Binder recognition of a MaoC-like domain-containing protein

The target was a MaoC-like domain-containing protein from Pseudomonadota. Its site combined charged and hydrophobic side chains on β-strands with neighbouring loops, some of them containing prolines.

Target sequence: MTETVVFRLRNAAEHVGSRLGVSAWVSLDQTQVNIFGEVTRWRTPGHCDPAAAKHSRYGGTLLHGFHGLALLPYFYQSAGCWPEDGEDPLNYGLNKVRMLQPIIIGEGVRLRSEMHLLAADAKHHGDYLLTVCHEIEAEGTPGPAIYAEYLTYWHAKKPLL

Starting minibinder, 63 residues: MTRYDRRGLTDADRAYLRRLADALADGTLHHRQLTADEKRALAALMVLDDDFYDSTPFGAEFF

Predicted complex (target, then binder):
């Protein structure tokens, strides 16, 4: 099935181009989408009003694309491919991001991310900038719905002497 | 560098995918009408080809 790559920052370069792993499934429903809409102030009917959205071309409400992006840290963490010798990562940024197809909520949807290591840039004192691409898919829908290159900056936990 | 490989996509394939994207944008085609292969090919092209993606309109509904 899927194998999670267990790696360290100091050998991350050996895994560039490889699949790191697949996250746990995250279950989302309309209640959570409405909460996200409230918190982000983005409450358009296409996301937050199922009665209105069922008459749309999609037949239902859509997940906010940024909701999928907000899950990137969890997808990474839940896959268990967190480098063993790294401190908790700092969010550095995103490179290419693509919204590829709609995610329809319906009675609920499950999302997961498949992750590949695109780059591992050594920095000072054993630190690393990792670039991981996430292909976020909705269960039951072929192909990814969101592509995101997520950059995380890692301090090494402690030099081993 | 990207993990995607456009191997097997001919100029004809790209033209076809362009027509699908245009039909999705103008509402004459819905995503649920795409085959699994079409969804995957469209996704790959949208990641690999910035000009293609920039010309693929997405409504506010995606965001």
């Amino acid at each position: 099935m899927t194998e999670t790559v267990v790696f360290r920052l100091r050998n991350a370069a050996e895994h560039v181009g490889s699949r790191l792993g697949v996250s746990a499934w995250v279950s989302l429903d309309q209640t959570q989408v409405n909460i996200f809409g409230e918190v982000t102030r983005w409450r358009t009917p296409g996301h937050c009003d199922p009665a209105a959205a069922k008459h749309s071309r999609y037949g239902g409400t859509l997940l906010h694309g940024f909701h999928g992006l907000a899950l990137l840290p969890y997808f990474y963490q839940s896959a268990g491919c967190w480098p063993e010798d790294g401190e908790d990562p700092l969010n550095y940024g995103l490179n290419k991001v693509r919204m590829l197809q709609p995610i329809i909520i319906g009675e609920g949807v499950r999302l997961r991310s498949e992750m590949h290591l695109l780059a591992a840039d050594a920095k000072h004192h054993g630190d690393y900038l990792l670039t991981v691409c996430h292909e976020i898919e909705a269960e039951g829908t072929p192909g990814p719905a969101i592509y995101a290159e997520y950059l995380t900056y890692w301090h090494a936990k402690k030099p081993l002497l | 560098m990207t993990r995607y490989d456009r191997r097997g996509l001919t100029d004809a394939d790209r033209a076809y995918l362009r027509r699908l994207a245009d039909a999705l944008a103008d509402g004459t085609l819905h995503h649920r009408q795409l085959t699994a292969d079409e969804k995957r090919a469209l996704a790959a092209l949208m990641v690999l080809d910035d000009d293609f993606y920039d010309s693929t309109p997405f409504g506010a509904e995606f965001f």

In the starting model, the binder's second helix lay against target Leu100, Pro142, Pro144 and Tyr147, while binder Asp50, on the third helix, formed salt bridges with target Lys96 and Arg98. The binder's N-terminal loop met target His116 and Glu135, and its C-terminal residues covered target Tyr58 and Met99.

All structures and binding outcomes here are computational estimates, and none was measured. A script chose the edits and applied them to the best design so far.

1. With R3E and H31Q, the design ranked worse than the start and was set aside. Binder Arg3 had formed a salt bridge with target Glu135 and a hydrogen bond to His116, while binder His31 had rested on target Gln101 and Pro102. The variant could not be placed reliably. A glutamate facing target Glu135 may have been repelled, but loss of the histidine ring could also have mattered.

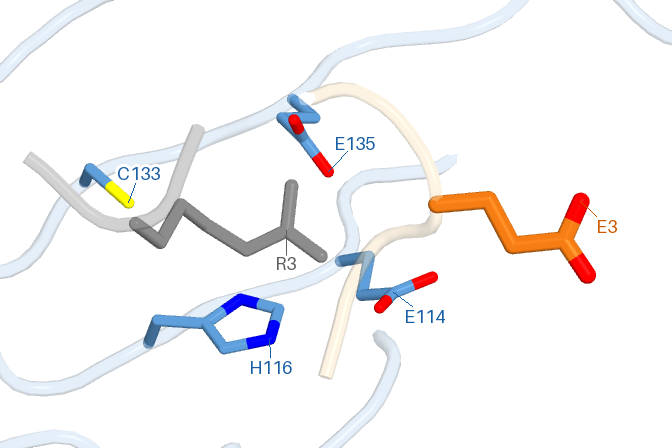
R3E, overlaid on the earlier pose near target Glu114, His116 and Glu135, with the old side chain gray, the new one orange and target residues blue. Throughout, dashed lines are the polar contacts of just the one model drawn; only those that persist from model to model count as bonds in the text.

2. R40Y and L48Q raised the predicted affinity, and both were carried forward. On the binder's second helix, Arg40 had only grazed target Pro142 and Gly143, whereas Tyr40 lay against both and against Pro144. Aromatic rings suit the nonpolar faces of prolines, and binder position 48 made no lasting contact before or after, so the tyrosine was the likelier contributor, though it was not tested alone. The gain came despite binder Arg3, Tyr4 and Ala43 losing their packing against target His116, Tyr147 and Leu100, respectively.

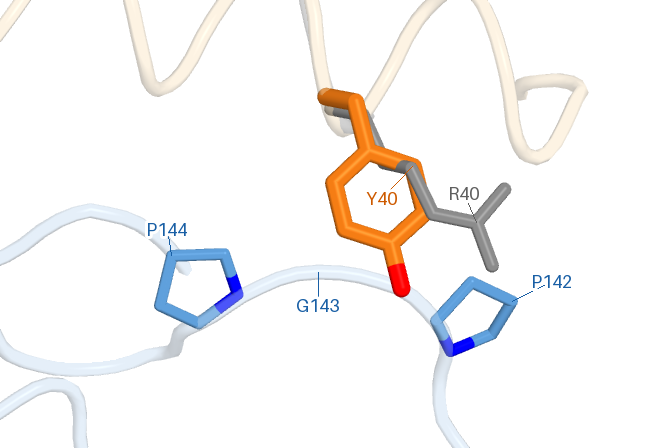
R40Y beside target Pro142, Gly143 and Pro144.

3. A43V alone sent computed binding sharply down and was discarded. Binder Ala43, on the second helix, had set its methyl group against target Pro144, and with valine no dependable binding arrangement emerged. A β-branched side chain is bulkier and less suited to a helix, and either property could have disturbed this close fit.

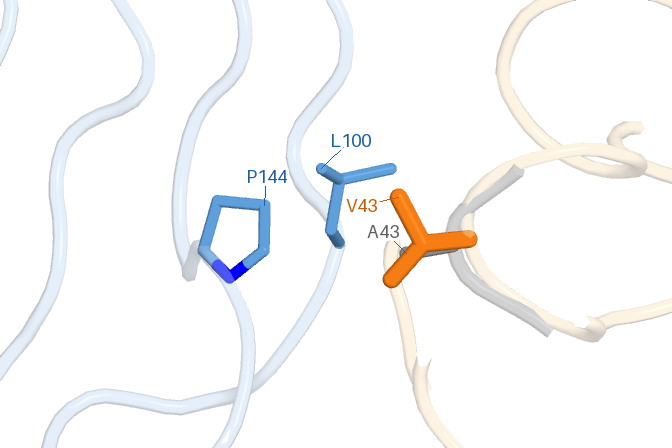
A43V with target Leu100 and Pro144.

4. The pair A43V and V47I underperformed the best design so far in silico, and neither was kept. Binder Val47, a helical turn beyond Ala43, had touched target Leu100 and Tyr147 and made a backbone hydrogen bond to Lys96. The new complex was too uncertain to interpret. The setback was smaller than with A43V alone, suggesting that isoleucine offset part of the cost.

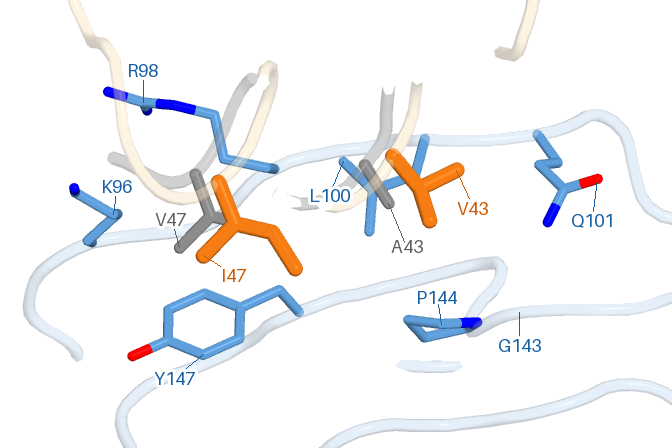
A43V and V47I among target Lys96, Leu100, Pro144 and Tyr147.

5. After H31N and F63D, predicted affinity fell, and both edits were dropped. Binder His31 had lain against target Gln101 and Pro102, and the binder's terminal Phe63 against target Trp42 and Met99. No trustworthy placement was found for the variant. Aspartate would probably be a poor partner for those nonpolar side chains, although its effect could not be separated from that of the asparagine.

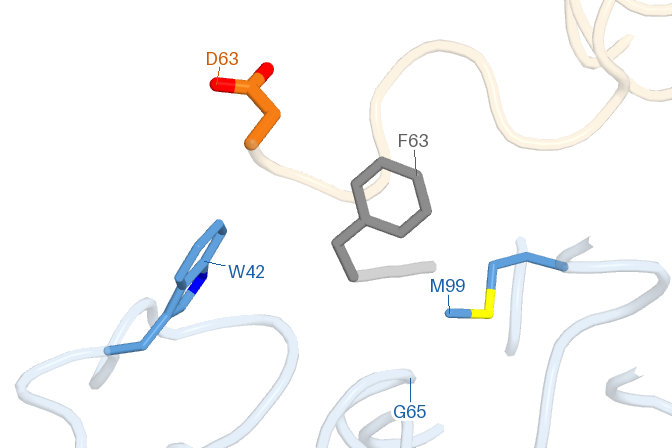
F63D, overlaid on the earlier pose near target Trp42, Gly65 and Met99.

6. R32H and E61L left the ranking about level and were not adopted. In a binder loop, Arg32 had brushed target Tyr58 and Ile104, and His32 found no steady partner. On the fourth helix, binder Glu61 had made a salt bridge with target Arg57 and had hydrogen-bonded to and packed against Tyr58; leucine only skimmed that region. Binder Phe62 also lost its backbone hydrogen bond with target Gly65. These polar contacts apparently added little net benefit, perhaps because water competed for them.

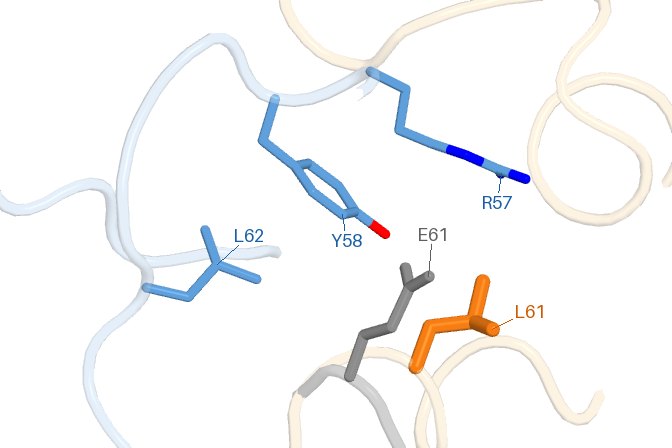
E61L near target Arg57, Tyr58 and Leu62.

7. T2S made no appreciable difference to computed binding, so threonine stayed. Neither residue held a persistent target contact from this spot in the binder's N-terminal loop, consistent with the removal of a methyl group having little effect.

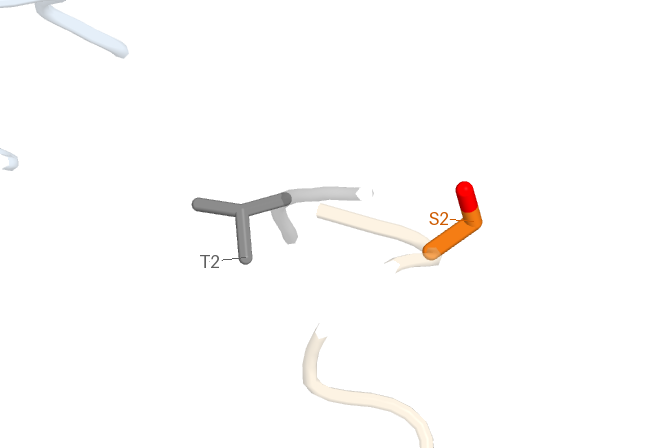
T2S, with the old binder overlaid on the new pose and no target residue near enough to draw.

8. With Y53I, the modelled interface deteriorated, and the edit was rejected. Binder Tyr53, on the third helix, had leaned on target Arg98 and hydrogen-bonded to the backbone of Met99. The variant's position on the target was uncertain. Isoleucine has neither a hydroxyl nor a flat ring to lay against arginine, so hydrophobicity alone seemed insufficient.

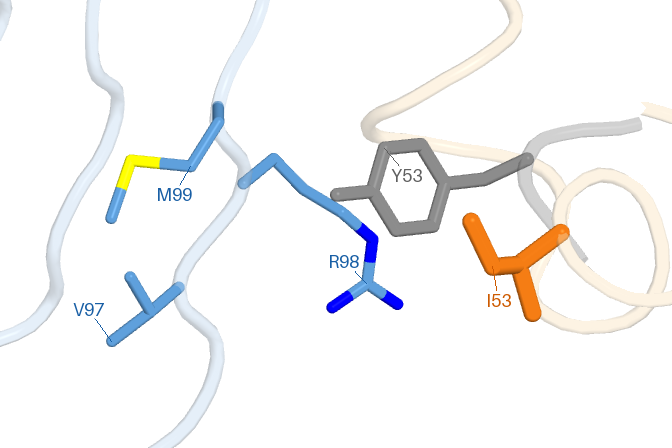
Y53I beside target Val97, Arg98 and Met99.

9. Y53D ranked far worse, and tyrosine remained. Although aspartate might in principle have paired with target Arg98, the prediction settled on no reliable complex. The short, charged side chain probably could neither cover the arginine as the ring had nor reach the backbone of target Met99.

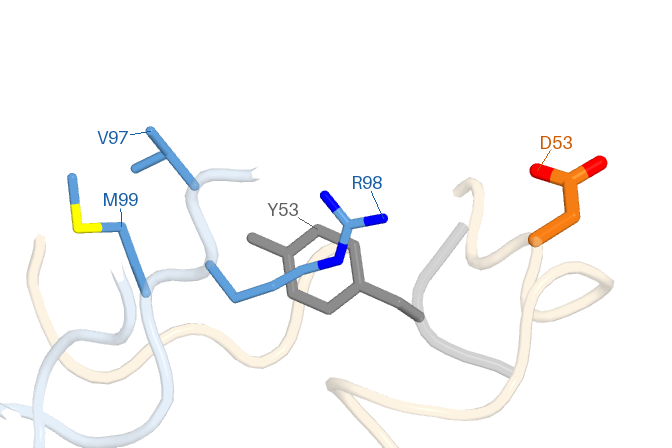
Y53D, overlaid on the earlier pose beside target Val97, Arg98 and Met99.

10. G27N and K39Q lowered the predicted affinity and were left behind. Binder Gly27, in a loop, had lightly touched target Arg57, and binder Lys39, on the second helix, had rested against target Pro142. The new contacts could not be assigned with confidence. The cost may have come from losing glycine's backbone freedom, lysine's long aliphatic stem, or both.

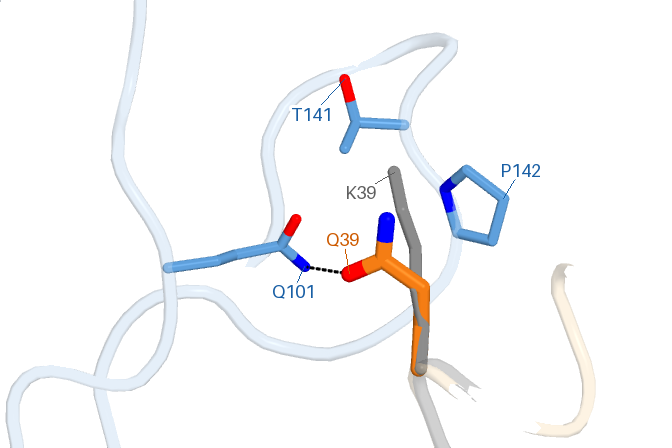
K39Q near target Gln101, Thr141 and Pro142.

11. The F58I design underperformed in silico and was not retained. Binder Phe58, on the fourth helix, had made only glancing contact with target Met99, yet the variant had no well-defined placement. So slight a contact did not explain the result; the ring may have supported the binder's own fold.

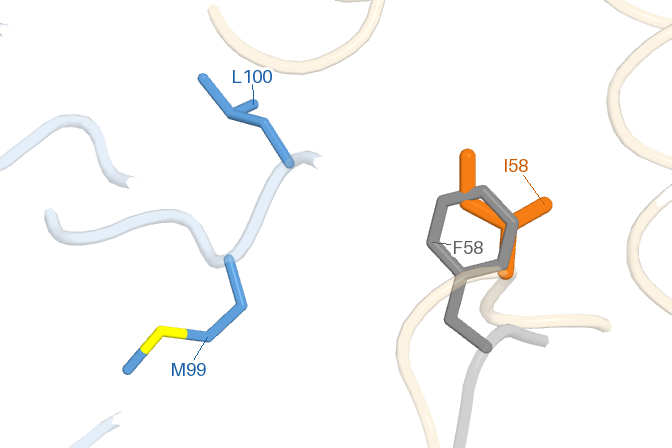
F58I with target Met99 and Leu100.

12. V47I and E61D brought computed binding up, giving a new best design so far. Binder Ile47 kept valine's backbone hydrogen bond to target Lys96 and its packing against Leu100 and Tyr147. Binder Asp61 likewise kept the salt bridge with target Arg57 and the contacts with Tyr58. Elsewhere, binder Arg3 lost a salt bridge with target Glu114, and binder Tyr4 its packing against target Glu135. The contacts offered no clear reason for the gain, though isoleucine may have filled the hydrophobic patch more fully, as design 4 had suggested.

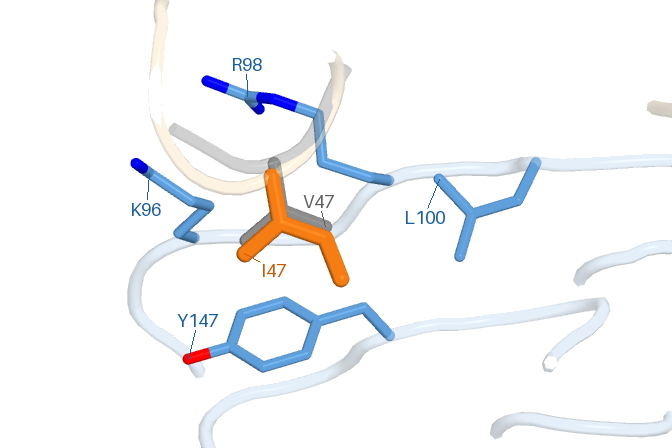
V47I among target Lys96, Arg98, Leu100 and Tyr147.

13. With M1R and Y53W, predicted affinity held roughly steady, and neither edit was taken forward. Binder position 1 had no stable contact in either form. Binder Trp53 still lay against target Arg98 but lacked the hydrogen bond to Met99. Meanwhile, binder Arg3 regained its salt bridge with target Glu114, and binder Ile47 added a backbone hydrogen bond to target Arg98. Taken with designs 8 and 9, this suggested that an aromatic face mattered more than the hydroxyl.

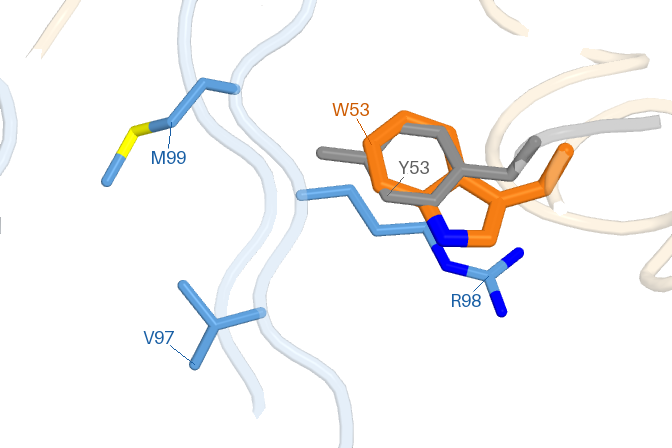
Y53W beside target Val97, Arg98 and Met99.

14. D5L and G59T improved the modelled interface, and both were kept. Neither aspartate nor leucine at binder position 5 engaged the target consistently. On the fourth helix, binder Thr59 just reached target Met99, where glycine had made no regular contact. Nearby, binder Phe62 gained packing against target Leu100 and binder Phe63 a backbone hydrogen bond with target Gly65, while binder Asp61 lost its salt bridge. The C-terminal segment may have seated more snugly, but neither edit could be credited alone.

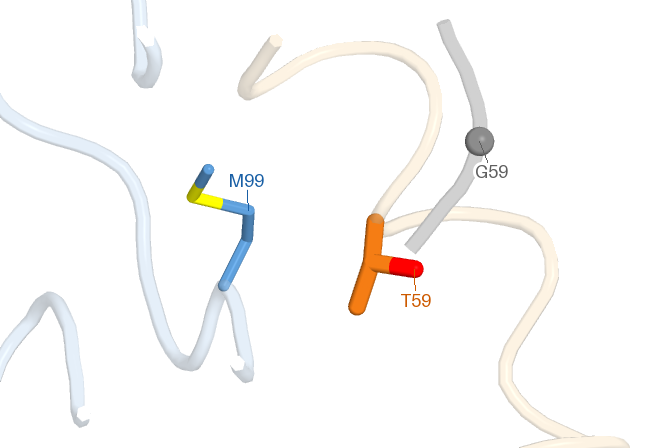
G59T next to target Met99.

15. On introducing G27Q and K39W, predicted affinity fell steeply, and the pair was discarded. Binder Gln27 now pressed against target Arg57, which glycine had only grazed, and binder Trp39 added target Gln101 to lysine's contact with Pro142. Binder His31 exchanged target Gln101 for Tyr58, and binder Met1 gained a backbone hydrogen bond to target His116. The added contacts did not account for the decline. Replacing glycine may have strained the loop, or tryptophan may have displaced binder His31.

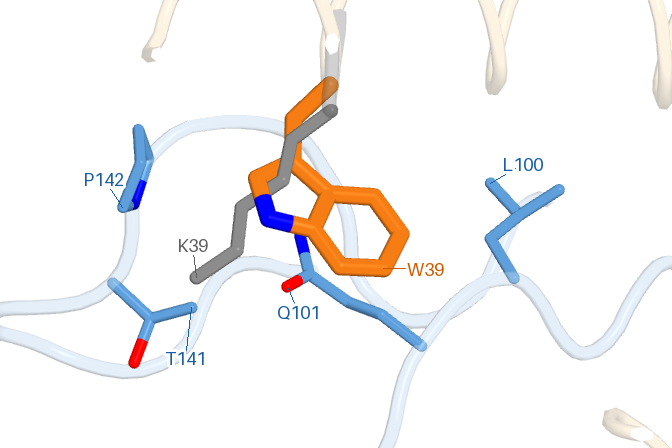
K39W near target Leu100, Gln101, Thr141 and Pro142.

16. T2S, applied to the best design so far, ranked better and was retained. Binder Thr2 had by now come into faint contact with target Glu135; serine hydrogen-bonded to that residue and packed against target His116. Binder Leu5 also settled onto target Tyr147, although binder Tyr40 lost its packing against target Pro144. The same edit had been neutral in design 7, so the intervening edits had probably brought the small hydroxyl side chain within reach of a partner.

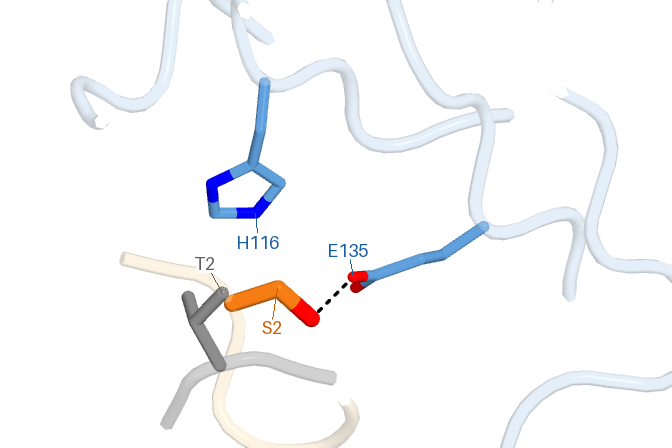
T2S with target His116 and Glu135.

17. H31Q and A43V drove computed binding far down, and neither was adopted. Binder His31 had covered target Gln101 and Pro102, and binder Ala43 had met target Pro144, but the variant could not be positioned with any certainty. Valine alone had caused a large loss in design 3, so the glutamine's share remained unknown.

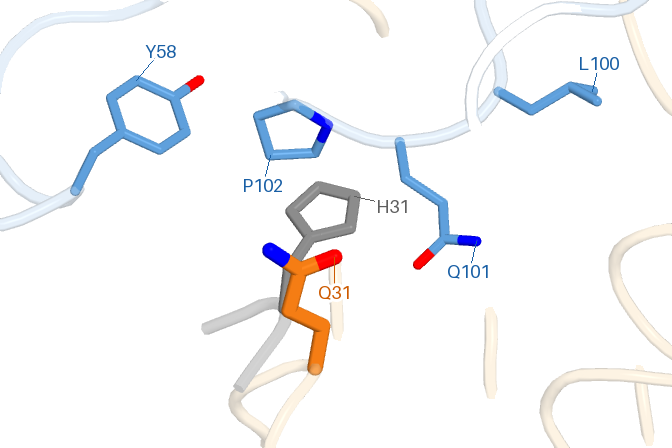
H31Q near target Tyr58, Leu100, Gln101 and Pro102.

18. Combining A43V with F58Y gave a design that ranked much worse and was dropped. Binder Val43 still touched target Pro144, and the binder's new Tyr58, like the phenylalanine before it, only skimmed the target around Leu100. Binder Lys39 gained contacts with target Gln101, and binder Thr59 with target Met99. However, binder His30 lost its hold on target Arg57, and binder Leu5 left target Tyr147. Accommodating valine may have shifted the binder at the expense of distant contacts.

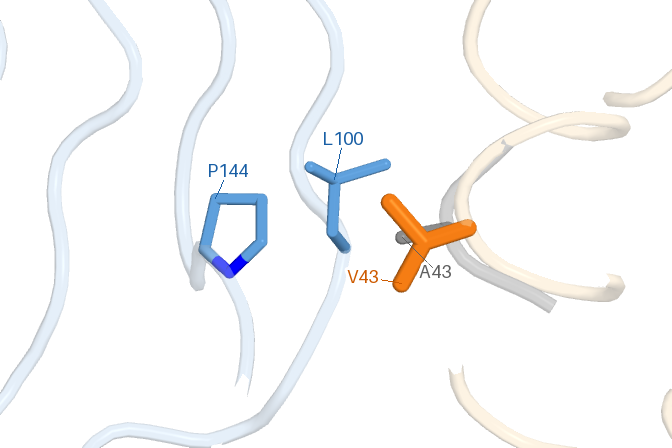
A43V beside target Leu100 and Pro144.

19. With H30N and A43V, the modelled interface deteriorated greatly, and the edits were not kept. Binder His30, in a loop, had packed against target Arg57 and hydrogen-bonded to its backbone, whereas asparagine scarcely reached it. Binder Val43 touched target Leu100 and Gln101 as well as Pro144, while binder His31 lost its contact with target Gln101. Valine's extra contacts plausibly reflected crowding, and the weakened loop contact may have added to the cost.

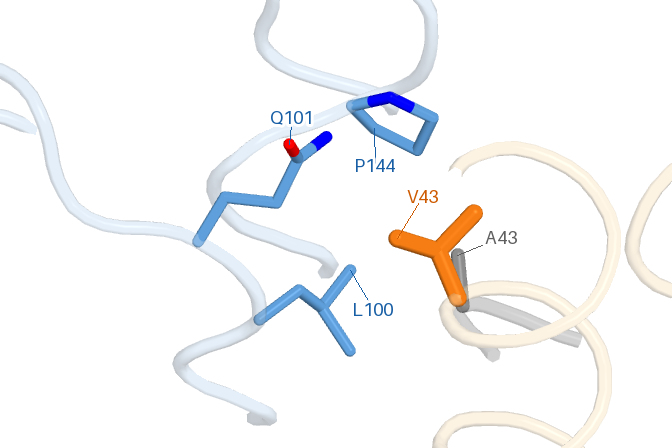
A43V among target Leu100, Gln101 and Pro144.

The best design overall was design 16, carrying T2S, D5L, R40Y, V47I, L48Q, G59T and E61D. It ranked far better than the start, and its interface was predicted with confidence.

Final sequence: MSRYLRRGLTDADRAYLRRLADALADGTLHHRQLTADEKYALAALMIQDDDFYDSTPFTADFF

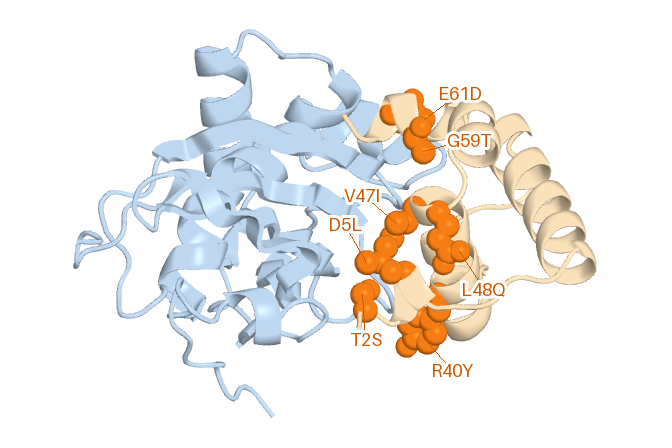
The whole final complex, with the target pale blue, the binder pale orange and side chains that differ from the start shown as orange spheres.

The predictions favored a binder whose second helix fitted closely against the target's nonpolar surface, with Tyr40 on target Pro142 and Gly143, a small Ala43 against target Pro144, and Ile47 on target Leu100 and Tyr147. They also favored an aromatic residue at binder position 53, against target Arg98, and, once the other retained edits were present, serine at binder position 2, facing target Glu135.

The best model kept binder His30 on target Arg57, binder His31 on target Gln101 and Pro102, and binder Phe62 and Phe63 around target Met99. Binder Asp50 paired with target Lys96 and Arg98, although it, like binder Phe62, was never varied. A salt bridge from binder position 61 appeared dispensable.

The clearest things to avoid in the binder were valine at 43, isoleucine or aspartate at 53, and isoleucine at 58. Replacements of binder Gly27, His30, His31, Lys39 and Phe63 were also disfavored, but only on the evidence of paired edits.